A tryptophan sat on a helix of this target, a Bacteroidota protein containing a 4'-phosphopantetheinyl transferase domain, with hydrophobic side chains around it and arginines, lysines and glutamates nearby. That surface was the site for a ranked series of nanobody variants. None of them was made or tested, and every structure and binding effect was a prediction.

The target sequence was: MLIRKDYFDNGSLMGIWKMDESIDELLKLFPPSIRSEADNYINSIGSKRRVIEWLSTRIMLFELLGEIKIIQNHEDGKPYLADNSYHISISHTKDHAAILLNKVYPVGIDIEIKSDRVEKLAYKFISENEYIDPEKKILHQLLHWSAKECMFKLINAQGIDFKKHLFIHKFTPSQNGIITATEYRTKETRTYNLHYEIHPEYVLTWVVDTLKN

The starting nanobody was: EVQLVESGGGLVQPGGSLRLSCAASGFTFDLDDIIGWVRRAPGKGEELVARIILRVKYTSYADSVKGRFTISADISKNTAYLQMNSLRVEDTAVYYCAKTDRSDFFSVDYFDYWGQGTLVTVSS

Computed backbone of the complex, before any changes:
């Protein structure tokens, strides 16, 4: 079910979908004109959860835009629209799917379930020079991960090391705000301002790359 | 069209070593992949033995194999490995390679693709 549809001043359109539906319920919502493509995809994939994610994402895109768009994937797995009408970024957890769209600027979005599992990974992607608030340790580590995932989606380079090449500048977590981060993988050495929100079940980060057209 | 093909199983004495391989066919492993080794012993359920998150090369292991088994991957060879050392009779099982191509590493995981398995027998 679409639980959020937001328009931003920079021309971005965001949707958040809570994936509570069965496959049968999602098929009833699926655009009728491409229903046979959905049936073919479902028969080709063995994972029920992957089917739910695939259907929910496409239903959400149709509800956001009011027209059918075809999602394809580059060689690296990043999604794009076949007609190139929008820049798109997609992210999902077990319970939620997120889409960010912009006609002009490349975009990145990441949604992550709130979980203490990030603590075991933290030493792999957080450097000693990056600040973690000890009173909000798990949440702050998760925001670092989510921000770096957003940057990864924008950076067109191979061999990105989250710890070595992506640096999150000091911030203190609040319910929402801005994360400033710098990448050291490309010649440009770009700095991004990412938005974040802390929700009861997940954290959400996103970025619009206004430095690139 | 995604295929995972395990190899390297066989008969080995207790205390011995084996290296299992998992070759990917019809696709290339990439940094969004999570690869696992799952075993099924006769009369027992499935056990996730080892898992690697390729993005950050994070590994995790079942308590029963910690310190004895090592999971790794070589993306350039499109292959994942399970090095099994100090093998015990209770390690006897069919070992399956599995993967998912999800990007949300902190959700409850499941595997989308499974190999056919390779038999490991540990006996005197």
């Amino acid at each position: 079910m679409l639980i959020r549809k937001d328009y931003f001043d920079n021309g971005s359109l965001m949707g958040i979908w809570k994936m509570d539906e069965s496959i049968d319920e999602l098929l009833k919502l699926f655009p009728p004109s491409i229903r046979s493509e959905a049936d073919n995809y479902i028969n080709s994939i063995g994972s029920k959860r992957r089917v739910i994610e695939w259907l929910s994402t496409r239903i959400m895109l149709f509800e956001l835009l009011g027209e059918i768009k075809i999602i394809q994937n580059h060689e690296d797995g990043k999604p794009y629209l076949a007609d190139n009408s929008y820049h798109i970024s997609i992210s999902h957890t077990k319970d939620h799917a997120a889409i960010l769209l912009n006609k002009v600027y490349p975009v990145g979005i990441d949604i992550e379930i709130k979980s203490d599992r990030v603590e075991k990974l933290a030493y792999k992607f957080i450097s000693e020079n990056e600040y973690i608030d000890p009173e909000k340790k798990i949440l702050h580590q998760l925001l670092h991960w989510s921000a770096k995932e957003c940057m990864f989606k924008l950076i067109n380079a191979q061999g990105i090391d989250f710890k070595k090449h992506l640096f999150i500048h000091k911030f203190t977590p609040s319910q929402n705000g801005i994360i400033t981060a710098t990448e050291y993988r490309t010649k440009e050495t770009r700095t991004y301002n990412l938005h974040y929100e802390i929700h009861p079940e997940y954290v959400l980060t996103w970025v619009v790359d206004t430095l690139k057209n | 069209e995604v295929q995972l093909v395990e190899s390297g199983g066989g008969l080995v004495q207790p205390g011995g070593s084996l290296r299992l391989s998992c070759a990917a066919s019809g696709f290339t492993f990439d940094l969004d992949d999570i690869i696992g080794w799952v075993r099924r012993a006769p009369g027992k359920g499935e056990e996730l033995v080892a898992r690697i998150i390729l993005r950050v090369k994070y590994t995790s292991y079942a308590d029963s194999v910690k310190g004895r088994f090592t999971i790794s991957a070589d993306i350039s060879k499109n292959t994942a490995y399970l090095q099994m050392n100090s093998l015990r009779v209770e390690d006897t099982a069919v070992y399956y390679c599995a993967k998912t191509d999800r990007s949300d590493f902190f959700s409850v995981d499941y595997f989308d693709y499974w190999g056919q398995g390779t038999l490991v027998t540990v006996s005197s």

Numbering ran sequentially along each chain, with no antibody scheme. The tryptophan was target Trp145, and the starting binder met it with Arg55 and Val56 from CDR2 and Phe105 and Phe106 from CDR3.

The first design put glutamate in place of Ser107 and asparagine in place of Tyr110, both in CDR3, and modelling suggested essentially unchanged binding. Where serine had only grazed the target, glutamate lay against Ile113, hydrogen-bonded to Ser115 and formed a salt bridge with Arg117. Asparagine, however, gave up the tyrosine's packing on target Arg49. Gain and loss may have cancelled, and the starting design stayed.

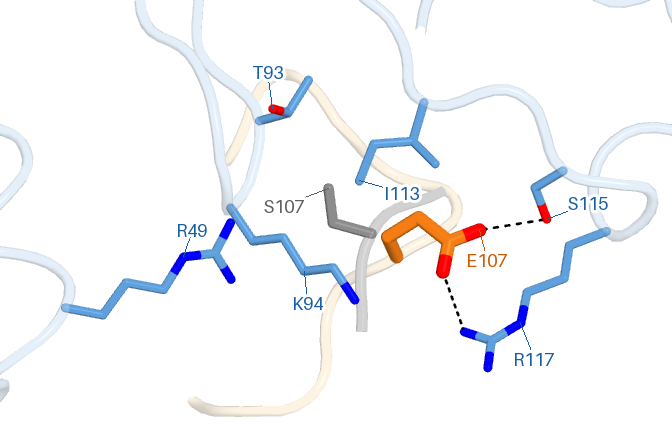
Glutamate in place of Ser107 near target Ile113, Ser115 and Arg117, with the old side chain gray, the new one orange and target residues blue. Dashes in these pictures mark polar contacts in a single prediction; the text follows the consensus of the predictions, so the two can differ.

Compared with the start, the binder carrying glutamate in place of Arg102 in CDR3 showed a gain in predicted affinity. The arginine had paired with target Glu53 but sat close to the positive Arg49. Glutamate met a like charge of its own, target Glu149, yet binder Thr100 and Asp104 now engaged target Arg50, and the Phe105 backbone bonded to target Arg117. Reversing the charge probably let the loop settle against these arginines. This became the best design so far.

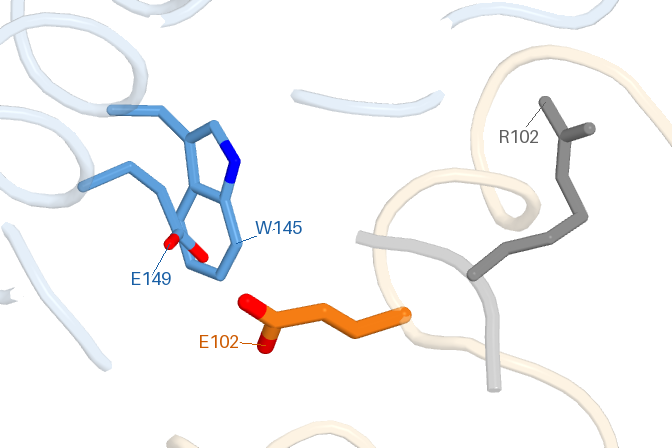
Glutamate in place of Arg102, with target Trp145 and Glu149.

Incorporating leucine in place of Ile53 in CDR2 was predicted to reduce affinity sharply. Isoleucine had only brushed target Leu121, and the variant could not be placed reliably on the target. So slight a contact did not explain so large a loss. The design was set aside.

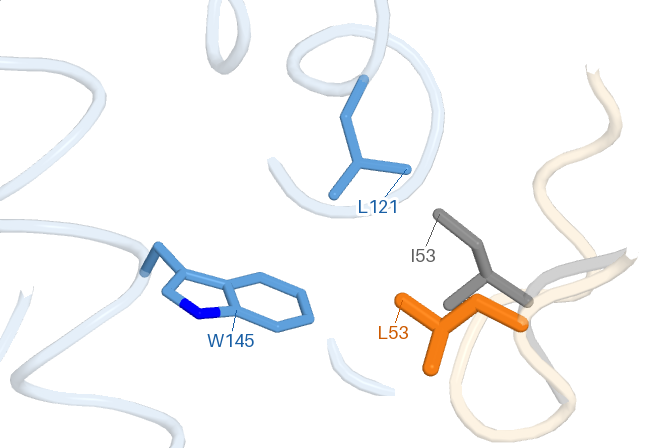
Leucine in place of Ile53, with target Leu121 and Trp145.

For asparagine in place of Ser103 with arginine in place of Ser107, computed binding was far lower. In CDR3, Ser103 had skimmed target His92 and Glu112, while Ser107 rested on target Lys94. No dependable complex emerged. An arginine beside that lysine may have been repelled, though the two swaps were not separated. Both serines stayed.

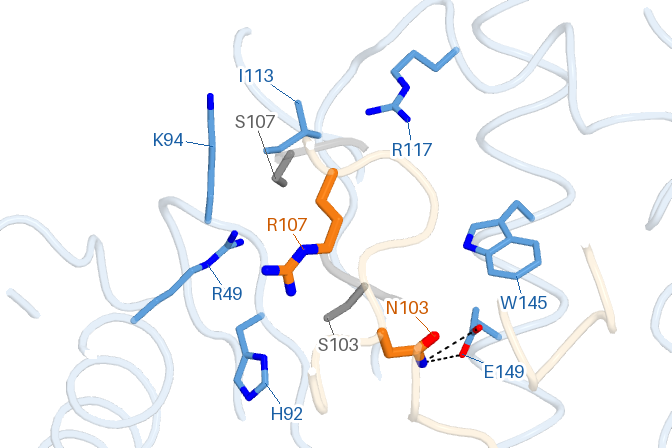
Asparagine in place of Ser103 and arginine in place of Ser107, with target His92, Lys94 and Arg117.

Modelling isoleucine in place of Arg55 with glutamine in place of Phe106 suggested much poorer binding, with no settled position on the target. Arg55 had lain across target Trp145, Phe152 and Phe162 while pairing with Glu149. Phe106 had nestled among target Val118, Leu121, Leu142 and Trp145, hydrophobic surroundings likely to suit an aromatic ring better than a polar amide. Either loss could have mattered, and neither swap was kept.

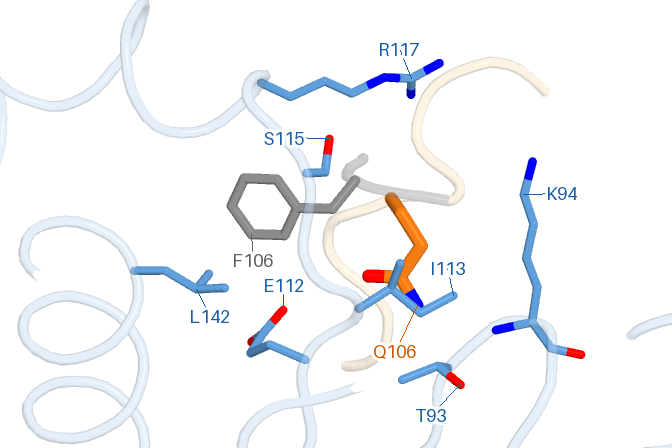
Glutamine in place of Phe106, with target Glu112, Ser115, Arg117 and Leu142.

Against the best design so far, the binder with threonine in place of Asp101 and serine in place of Asp109 showed a large loss of predicted affinity. Position 101 made only glancing contact with target Arg50 either way. Asp109, however, had formed a salt bridge with target Arg117, whereas serine found no steady partner, and the binder shifted. Losing that bridge was a plausible cause. Both CDR3 aspartates were retained.

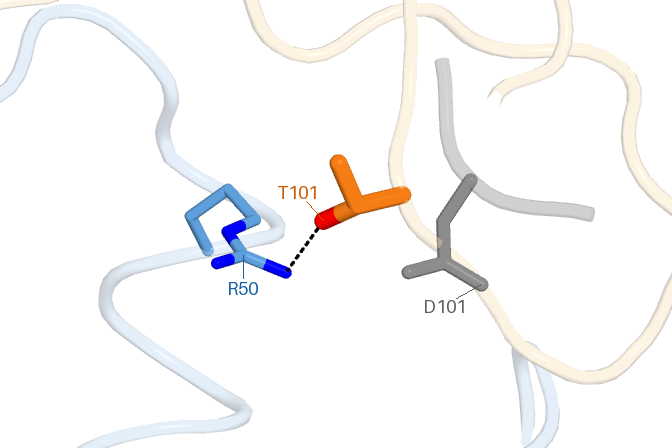
Threonine in place of Asp101, with target Arg50.

Putting tryptophan in place of both Val56 and Val108 was predicted to cut affinity severely. Val56 had fitted against target Lys124 and Trp145, while Val108 touched target Arg49 and bonded to Arg117 through its backbone. The variant had no trustworthy placement, perhaps because one or both bulky rings lacked room, and it was dropped.

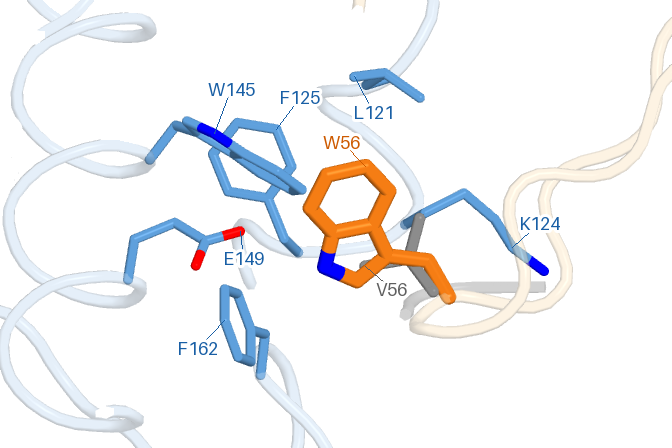
Tryptophan in place of Val56, with target Leu121, Lys124 and Trp145.

With serine in place of Arg55 and glutamate in place of Asp101, expected binding was much lower, and the bound arrangement was uncertain. Asp101 had scarcely reached target Arg50, so suspicion fell on position 55, where a short serine could hardly cover the target's aromatic rings or replace the salt bridge to Glu149. Neither swap went forward.

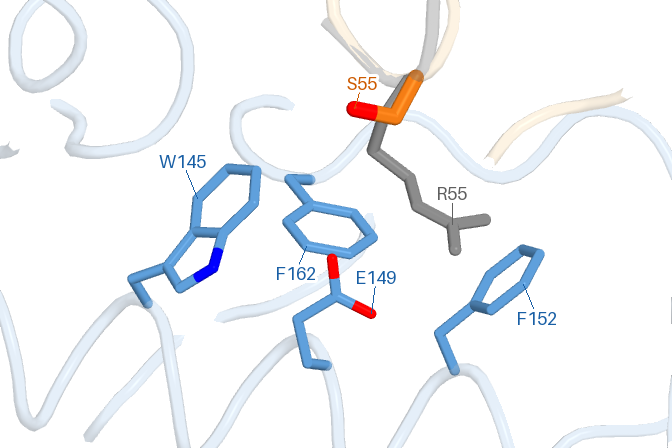
Serine in place of Arg55, with target Trp145, Glu149, Phe152 and Phe162.

Calculations on isoleucine in place of both Arg55 and Val56 suggested poorer binding. Ile55 still touched the target's three aromatic residues but lost the bridge to Glu149. Ile56 kept valine's contacts and added target Leu121 and a backbone hydrogen bond to Lys124. Meanwhile, binder Thr100 and Asp104 lost their bonds to target Arg50. Extra hydrophobic contact apparently could not repay the polar losses, and the design was passed over.

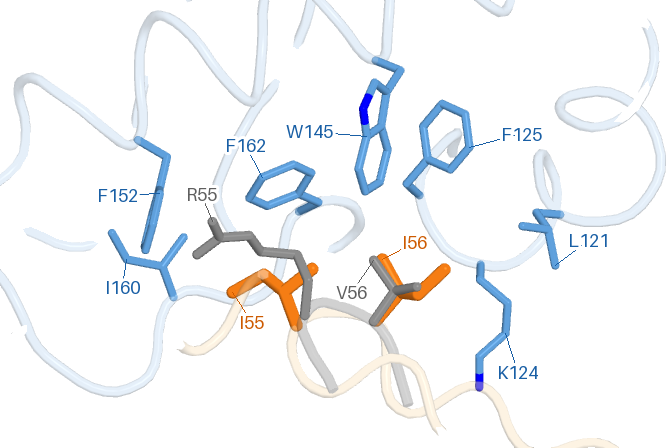
Isoleucine in place of Arg55 and Val56, with target Lys124, Trp145, Phe152 and Phe162.

Relative to the best design so far, the binder carrying leucine in place of Ile53 and aspartate in place of Val108 gained predicted affinity. Leucine now rested properly on target Leu121, and aspartate turned valine's simple contact with target Arg49 into a salt bridge. Since leucine alone had fared badly, the aspartate evidently made the difference, although whether leucine helped in its company remained unknown. Both swaps were carried forward with Glu102.

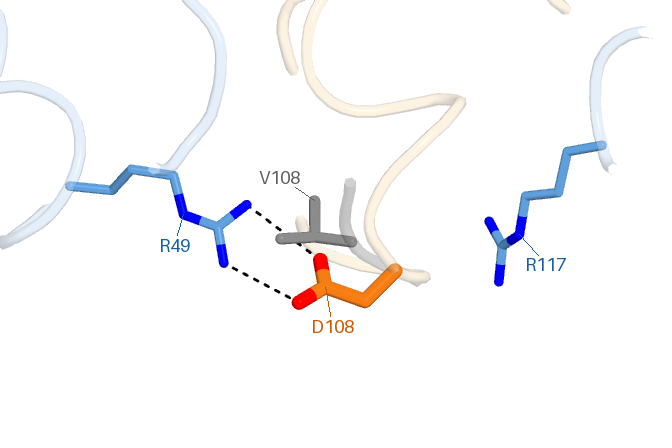
Aspartate in place of Val108, with target Arg49 and Arg117.

Introducing valine in place of Leu31 in CDR1 and asparagine in place of Tyr58 in CDR2 was predicted to reduce affinity greatly. Leu31 had reached target Phe152, and the tyrosine had spread over target Lys120, Leu121, Tyr123 and Lys124. The smaller replacements probably covered too little surface, though there was no reliable complex to inspect. Both were discarded.

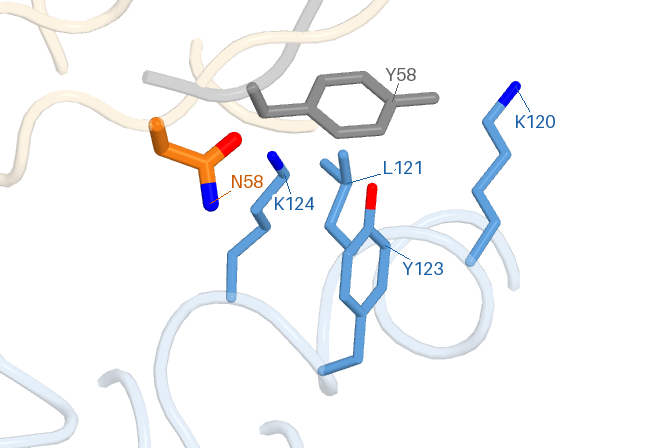
Asparagine in place of Tyr58, with target Lys120, Leu121, Tyr123 and Lys124.

For threonine in place of Val56 with tyrosine in place of Ser103, modelled binding was far lower, and no convincing fit was found. Val56 had been tucked among target Leu121, Lys124, Trp145 and Phe162, a setting that might disfavor a hydroxyl. Ser103 had hydrogen-bonded to target His92, where tyrosine may have been too large. The best design so far stood.

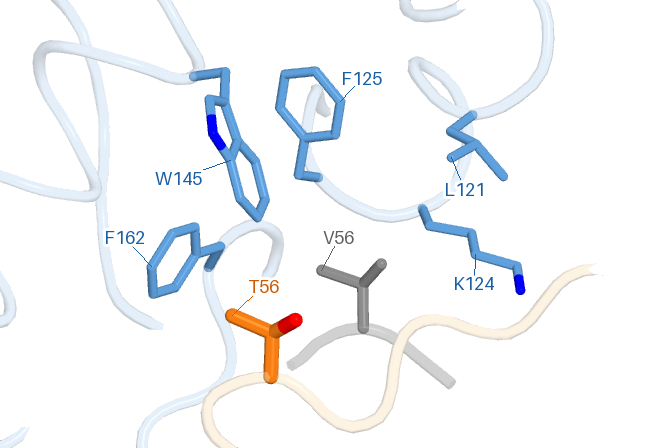
Threonine in place of Val56, with target Leu121, Lys124, Trp145 and Phe162.

Modelling aspartate in place of Lys57 in CDR2 and glutamate in place of Asp104 in CDR3 suggested better binding. Position 57 kept its backbone hydrogen bond to target Lys124, now with a complementary charge. Glu104 kept the salt bridges to target Arg49 and Arg50 and, being longer, also lay against both, though it remained near the target's negative Glu53. Either swap could have supplied the gain, and both joined the best design so far.

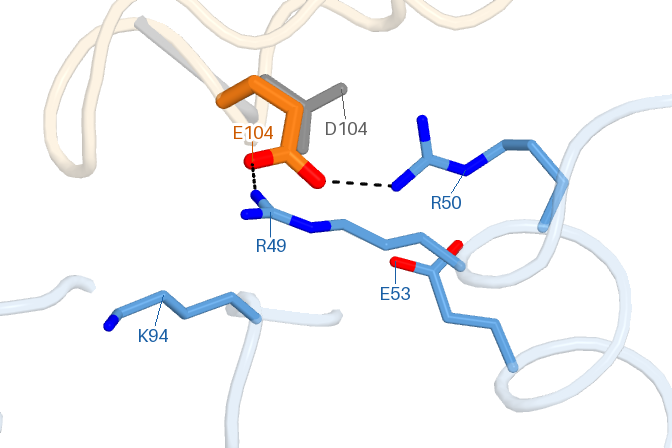
Glutamate in place of Asp104, with target Arg49, Arg50 and Glu53.

Compared with that design, the binder with tyrosine in place of Leu53 and arginine in place of Tyr110 showed a steep loss of computed affinity. Tyr53 kept target Leu121 and added Trp145 and a hydrogen bond to Glu149, but binder Arg55 came off that tryptophan. Arg110 lost tyrosine's hydrogen bond to target Ser47 and brought positive charge beside Arg49. Crowding, repulsion or both may have been responsible, and neither swap was adopted.

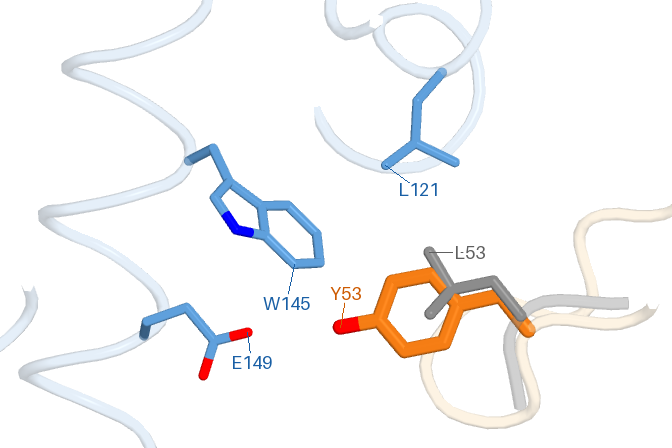
Tyrosine in place of Leu53, with target Leu121, Trp145 and Glu149.

Incorporating isoleucine in place of Tyr58 was predicted to lower affinity by a wide margin. Isoleucine touched target Lys124 and Trp145 but abandoned Lys120, Leu121 and Tyr123. Despite some new contacts elsewhere, binder Leu31, Leu53 and Arg55 each lost a packing partner. The broad ring seemed to help seat CDR2 along the helix, and it stayed.

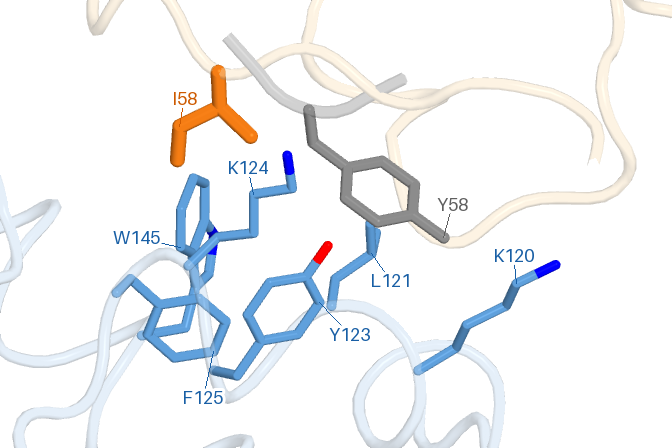
Isoleucine in place of Tyr58, with target Lys120, Tyr123, Lys124 and Trp145.

The best design overall carried Leu53, Asp57, Glu102, Glu104 and Asp108. It was predicted to bind far better than the start, with a confidently modelled interface.

Its sequence was: EVQLVESGGGLVQPGGSLRLSCAASGFTFDLDDIIGWVRRAPGKGEELVARILLRVDYTSYADSVKGRFTISADISKNTAYLQMNSLRVEDTAVYYCAKTDESEFFSDDYFDYWGQGTLVTVSS

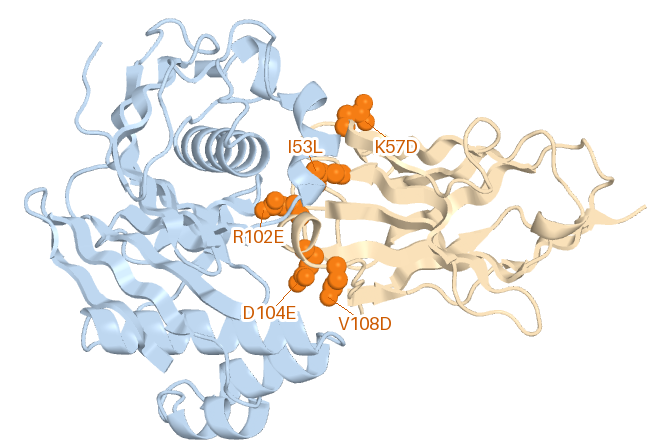
The final complex, with the target pale blue, the binder pale orange and side chains differing from the start as orange spheres.

So what did this target want? Around its Trp145 and Leu121, the predictions favored a close hydrophobic fit from the binder: a compact valine at 56, aromatic rings at 58 and 106, and an arginine at 55 that could both pack and pair with target Glu149. Of these, only Tyr58 was changed on its own. Facing target Arg49, Arg50 and Arg117, they favored an acidic CDR3, with carboxylates at 102, 104, 108 and 109, and an acid at 57 may likewise have suited target Lys124. They argued against arginine at 102 and, less certainly because the swaps came in pairs, against positive charge at 107 or 110, large rings at 53, 56, 103 or 108, and polar replacements within the hydrophobic patch.